# Sequence changes in a nanobody designed against a DUF4250 protein

The target is a DUF4250 domain-containing protein from Verrucomicrobiota.

Target sequence: MKLSNFQSMDPHLLVGLVNTALRNDFEDLEDLVATHDLDKESLEQKLSDAGYAYVASINQFRSAGTSSD

Starting nanobody, numbered sequentially along the chain: EVQVVESGGGLVQPGGSLRLSCAASGFTSGAIVSIMAWYRQAPGNQHERVAIIFSGGNTDYRDSVKGRFTISRDNAKNTGYLQMNSLKSEDTAVYYCATEIVYYSGGYESEEYWGQGTQVTVSS

Predicted starting complex, target first:
Amino acid sequence: MKLSNFQSMDPHLLVGLVNTALRNDFEDLEDLVATHDLDKESLEQKLSDAGYAYVASINQFRSAGTSSD
Amino acid sequence: EVQVVESGGGLVQPGGSLRLSCAASGFTSGAIVSIMAWYRQAPGNQHERVAIIFSGGNTDYRDSVKGRFTISRDNAKNTGYLQMNSLKSEDTAVYYCATEIVYYSGGYESEEYWGQGTQVTVSS
Repeated sequence: MKLSNFQSMDPHLLVGLVNTALRNDFEDLEDLVATHDLDKESLEQKLSDAGYAYVASINQFRSAGTSSD
Repeated sequence: EVQVVESGGGLVQPGGSLRLSCAASGFTSGAIVSIMAWYRQAPGNQHERVAIIFSGGNTDYRDSVKGRFTISRDNAKNTGYLQMNSLKSEDTAVYYCATEIVYYSGGYESEEYWGQGTQVTVSS
């Protein structure tokens, strides 16, 4: 599944794809969405609806209320 | 070809323990297992996510299993584990491992793979 098709992706899988791309190749979310020609607000909204929020300090989306081990 | 194989299911009494394993293999060099997750489905019910672990080690759990189940992974082996303690009859289900493999091919892409399922039965 390509990142450009994120609207049709399972948001829990989408978060894995986006976080991997951010970790490997992009300085921040703006860089990722500009490079892949994505609508940032739509991407954030889809992930937010599933309980994930972008955390700029670690350049990753994280689950709201994520349990620690 | 990518394979996801579960093991460790079985029959156990209430209060007992089981450890499930999920081994992912057969993906190309440079691909990353971004997510390993456990889902379960009992007959007549919809499937539900039990636990998820990301490649960075952060986790999330279904409320009904918090404190009883622990998800972990060994990134070098591309293997995930679900330690299930204090098992209850309500935990009876087929448990499925789901993985996401992320790779670069002119852009970032992912593929989802599921194992065949392993039966967990908690019965007195």

All structures and effects on binding described here come from computation, not from measurement.

## 1. Y108F

Tyr108 in CDR3 lies against target Ala21 and Asp25, hydrogen-bonds to Asp25, and pairs its backbone with that of Leu3. Y108F is predicted to impair binding, so the starting design remains the reference. The variant cannot be placed reliably on the target. Phenylalanine lacks only the hydroxyl, which suggests that the bond to Asp25 helps anchor the loop.

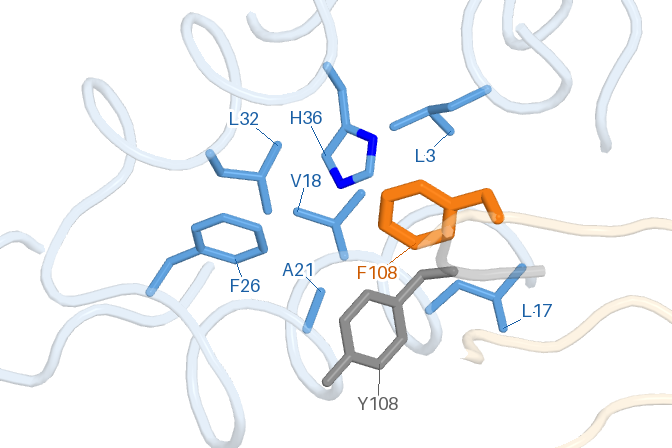
Y108F near target Leu3, Leu17, Ala21 and Phe26, with the old side chain gray, the new one orange and target residues blue. In every panel, a dashed line is a polar contact in that particular model; the description keeps to bonds found in a majority of the models.

## 2. S34G/E109F

This variant replaces Ser34 in CDR1, which touches target Gly16, and Glu109 in CDR3, which touches target Lys2. Predicted binding is far weaker, and both changes are dropped. No dependable binding geometry emerges. Glycine may loosen CDR1 and give up a close fit to the target helix, but the two effects are not separated.

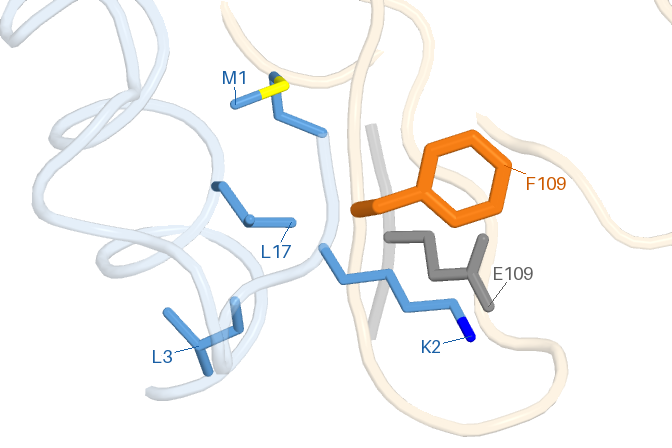
E109F beside target Met1, Lys2, Leu3 and Leu17.

## 3. Y104R

Y104R puts arginine in place of a CDR3 tyrosine that has no consistent target contact. The change is predicted to stabilize the complex, and the variant becomes the reference. Arg104 rests against target Asn24 and forms a salt bridge with Asp25, a charge pairing that probably explains the gain. Elsewhere, binder Ile32 now meets target Thr20 and binder Tyr108 settles against Leu3 and Leu17, while binder Ser110 loses its Leu17 contact.

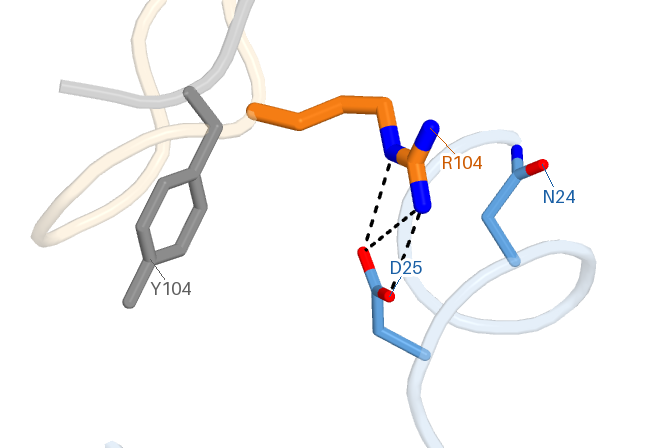
Y104R with target Asn24 and Asp25.

## 4. I101L/S110T

Both changes fall in CDR3, where Ile101 makes no lasting target contact and Ser110 shares a backbone hydrogen bond with target Met1. The variant ranks lower than the reference and is set aside. Leu101 also stays off the target, while Thr110 keeps the backbone bond and adds contacts with target Met9 and Leu17. These contacts do not explain the decline, though altered branching at either position could affect the loop's shape.

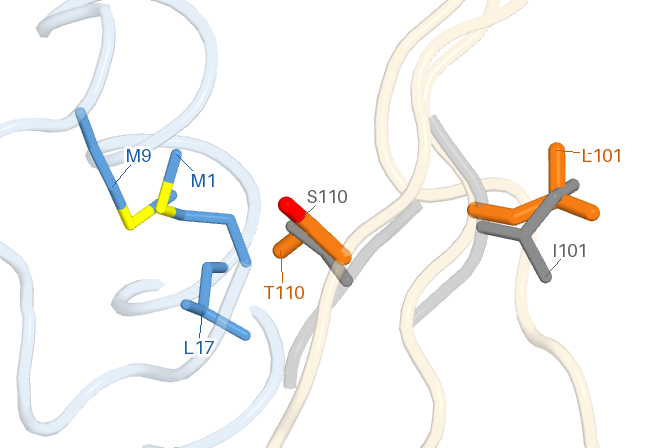
I101L/S110T with target Met1, Met9 and Leu17.

## 5. V33Y

V33Y introduces a large aromatic ring at a CDR1 position with no regular target partner. By the model, this variant is much less likely to bind, and valine stays. Its position on the target is uncertain. Because binder residues 32, 34 and 35 all touch the target helix, added bulk between them may distort a closely fitted loop.

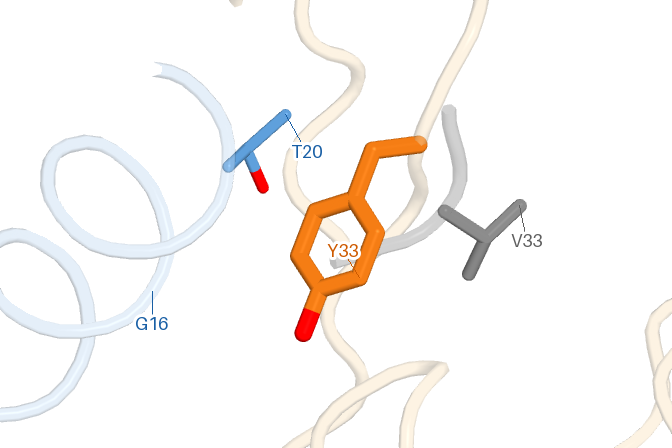
V33Y near target Gly16 and Thr20.

## 6. G107T/S110T

Threonine replaces two CDR3 residues: Gly107, which grazes target Leu3 and His36, and Ser110, the backbone partner of target Met1. The pair is predicted to destabilize the complex and is not kept. Thr107 makes only marginal contacts, while Thr110 retains the backbone bond and presses against target Met1, Met9 and Leu17. S110T is shared with variant 4, making crowding at 110 plausible, although neither variant isolates it.

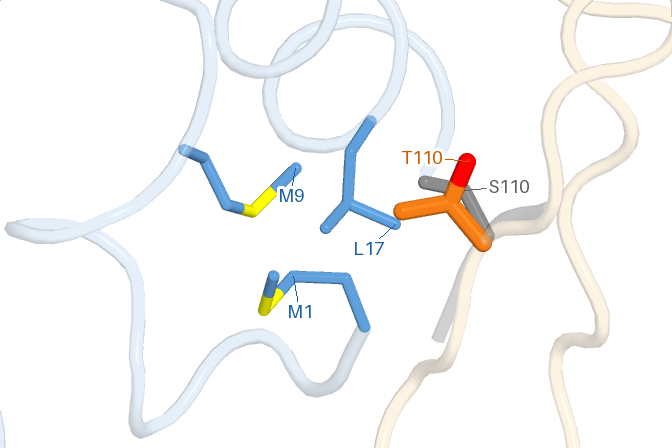
S110T beside target Met1, Met9 and Leu17.

## 7. G106E/E109P

In CDR3, glutamate replaces Gly106, which has no persistent target contact, and proline replaces Glu109, which lies against target Lys2. The variant ranks far lower, leaving the reference in place. The model finds no convincing arrangement of the complex. Proline restricts the backbone and may disturb the flanking hydrogen bonds from binder Tyr108 and Ser110, but the new charge at 106 could also contribute.

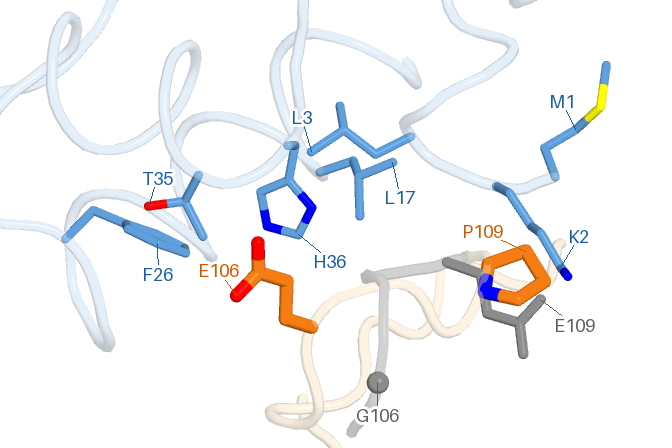
G106E/E109P laid onto the earlier design's pose, with target residues including Met1, Lys2, Leu3 and His36.

## 8. G106H

G106H gives the same noncontacting CDR3 glycine a histidine side chain. Predicted binding is about the same, and the reference keeps glycine. His106 finds no stable partner, although binder Ser110 regains contact with target Leu17. The position appears to have room for a side chain without offering it anything to engage.

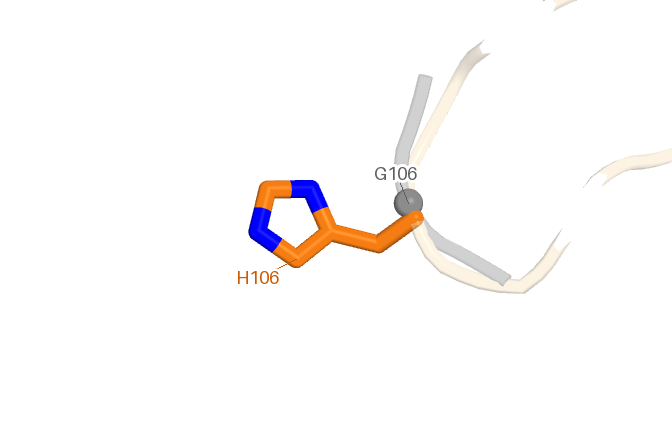
G106H, with no target residue near enough to be drawn.

## 9. F54M/G56D

These changes lie in CDR2, where Phe54 sits against target Val15 and Tyr52 and Gly56 only brushes target Arg23. Together they are predicted to improve binding, and both enter the reference. Met54 preserves the hydrophobic contacts, and Asp56 forms a salt bridge with target Arg62. Target Ser63 also gains a hydrogen bond to its backbone from binder Asn58 and closer contact with binder Asp60. The salt bridge is a plausible source of the gain, but the more flexible methionine may share the credit.

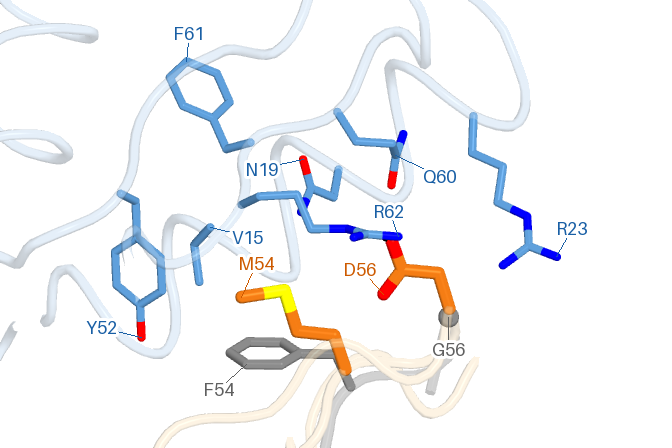
F54M/G56D with target residues including Val15, Arg23, Tyr52 and Arg62.

## 10. E100Q/R104H

Of the two CDR3 residues changed here, Glu100 touches target Leu13 and Gly16 and hydrogen-bonds to the Leu17 backbone, while Arg104 contacts target Asn24 and pairs with Asp25. The variant is predicted to destabilize the complex greatly and is discarded. Gln100 touches Leu13 and bonds to its backbone instead, and His104 scarcely reaches Asp25. Binder Tyr108 loses its packing against target Leu3, although binder Glu109 gains a salt bridge with Lys2. The lost Asp25 pairing, the shifted helix contacts, or both could be responsible.

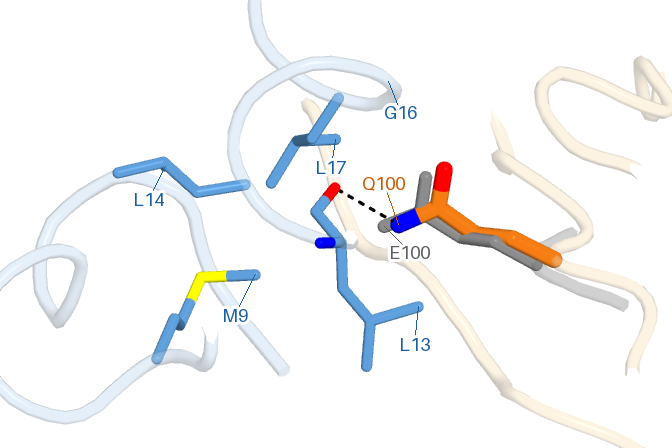
E100Q near target Leu13, Gly16 and Leu17.

## 11. G107I

G107I places a branched hydrophobic side chain where CDR3 lightly touches target Leu3 and His36. The variant ranks about level with the reference and is not adopted. Ile107 leans on target Lys2, a contact that is probably too peripheral to add much.

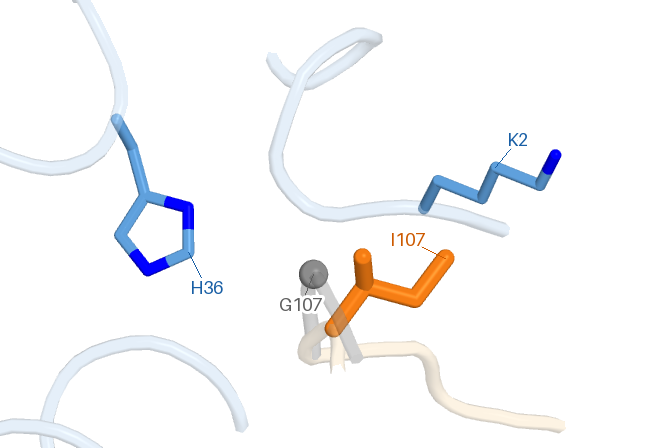
G107I with target Lys2 and His36.

## 12. D56Y

D56Y exchanges the CDR2 aspartate that pairs with target Arg62 for tyrosine. Predicted binding is weaker, so Asp56 is retained. Tyr56 lies against target Arg23 and hydrogen-bonds to Asn24, but the salt bridge disappears. Among other shifts, binder Ser55 loses a hydrogen bond to Arg23. Beside these two arginines, a small acidic side chain seems more valuable than a large neutral ring.

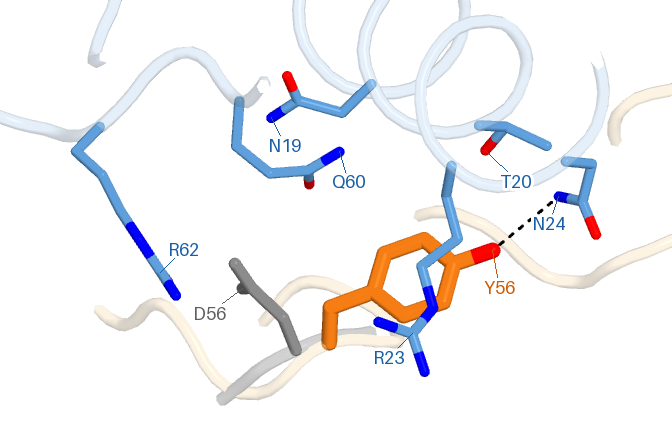
D56Y near target Arg23, Asn24 and Arg62.

## 13. V102Q

V102Q alters the CDR3 valine that nestles against Leu17 and Thr20 of the target helix. The change is predicted to impair binding severely and is rejected. The modelled complex is too uncertain to assign new contacts. A longer, polar side chain probably fits poorly in this compact, largely nonpolar site.

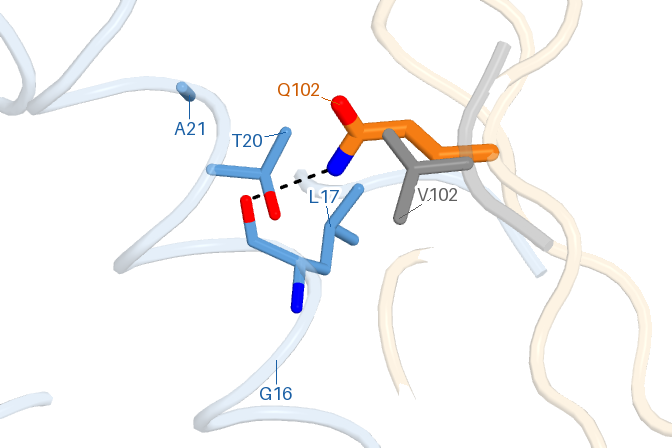
V102Q beside target Gly16, Leu17, Thr20 and Ala21.

## 14. D60A

In the reference, Asp60 of CDR2 touches target Ser63 and hydrogen-bonds to Ser67. With D60A, the nanobody is more likely to bind, by the model, and this change is carried forward. Ala60 makes only glancing contact with target Ser63 and Thr66, so new contacts do not account for the gain. One possibility is that holding a carboxylate against the target's uncharged 63–67 stretch costs more in lost hydration than the hydrogen bond repays.

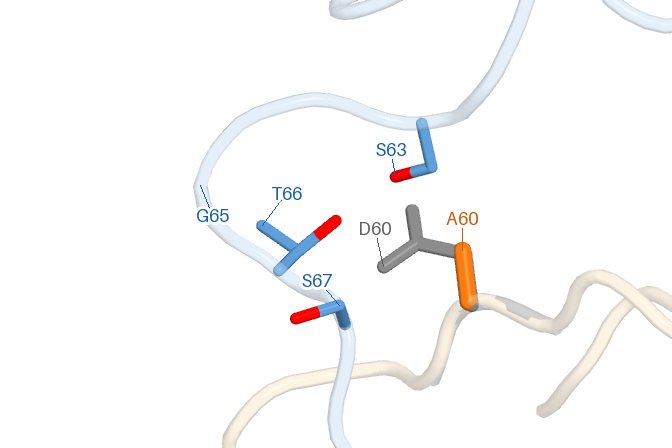
D60A with target Ser63, Gly65, Thr66 and Ser67.

## 15. E109W

E109W sets a tryptophan at the CDR3 position that contacts target Lys2. Predicted binding is essentially unchanged, and Glu109 stays. Trp109 keeps the Lys2 contact, while a salt bridge that binder Asp56 makes with target Arg23 in the reference is lost. Tolerance of so large a ring suggests that S34G was the more damaging change in variant 2, though this remains an inference.

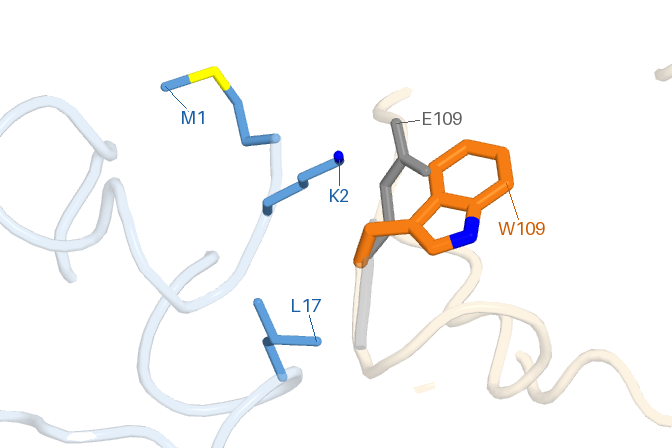
E109W beside target Met1, Lys2 and Leu17.

## 16. E112Q

E112Q removes the charge from a CDR3 residue that touches target Leu13 and, in the starting design, lies near the like-charged target Asp10. The variant ranks about the same, and the reference stands. Gln112 keeps the Leu13 contact, but binder Asp56 loses its bridge to target Arg23 and binder Glu100 its bond to the Leu17 backbone. Any relief of repulsion appears small or is offset by these losses.

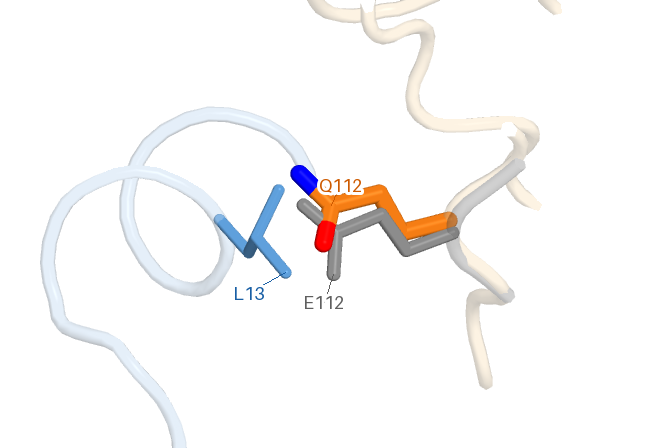
E112Q with target Leu13.

## The final design and what the target favors

The best design is variant 14, which carries F54M/G56D/D60A/Y104R. It ranks far higher than the starting nanobody, and its interface is modelled with confidence.

Final sequence: EVQVVESGGGLVQPGGSLRLSCAASGFTSGAIVSIMAWYRQAPGNQHERVAIIMSDGNTAYRDSVKGRFTISRDNAKNTGYLQMNSLKSEDTAVYYCATEIVYRSGGYESEEYWGQGTQVTVSS

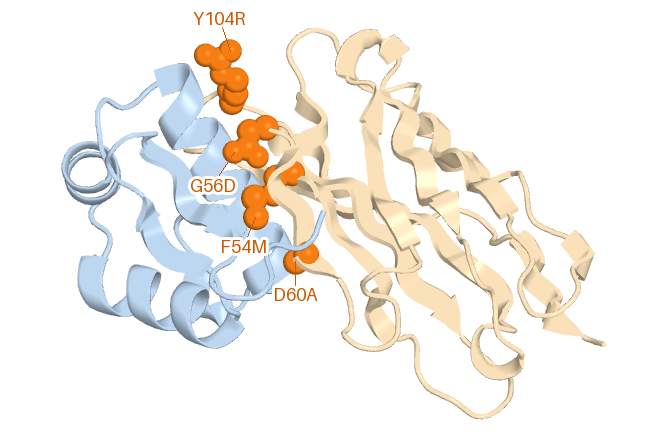
The final complex, with the target pale blue, the binder pale orange and the side chains that differ from the start as orange spheres.

The predictions favor a binder that fits closely against the target helix around Leu13, Gly16, Leu17 and Thr20. Binder Ile32, Ser34, Ile35, Glu100 and Val102 cover this surface, with a compact nonpolar residue preferred at 102. Binder residues 108 and 110 pair their backbones with the target's N-terminus, and tyrosine suits 108, apparently because it combines hydrophobic packing with a hydrogen bond to target Asp25.

Around this core, the predictions favor complementary charges: arginine at binder position 104 for target Asp25, and aspartate at 56 for target Arg23 and Arg62. Methionine at 54 covers target Val15 and Tyr52, although its separate benefit is unknown, and alanine is preferred to aspartate at 60. Framework Arg49 and Lys66 contact target His12 and Thr66, respectively, but their importance is untested.

The model disfavors tyrosine at binder positions 33 and 56, glutamine at 102 and removal of the Tyr108 hydroxyl. Glycine at 34, proline at 109, threonine at 110 and E100Q/R104H are also suspect, on evidence from paired changes only. The single changes at 106, 107, 109 and 112 make little predicted difference, and an added contact does not by itself mean stronger predicted binding.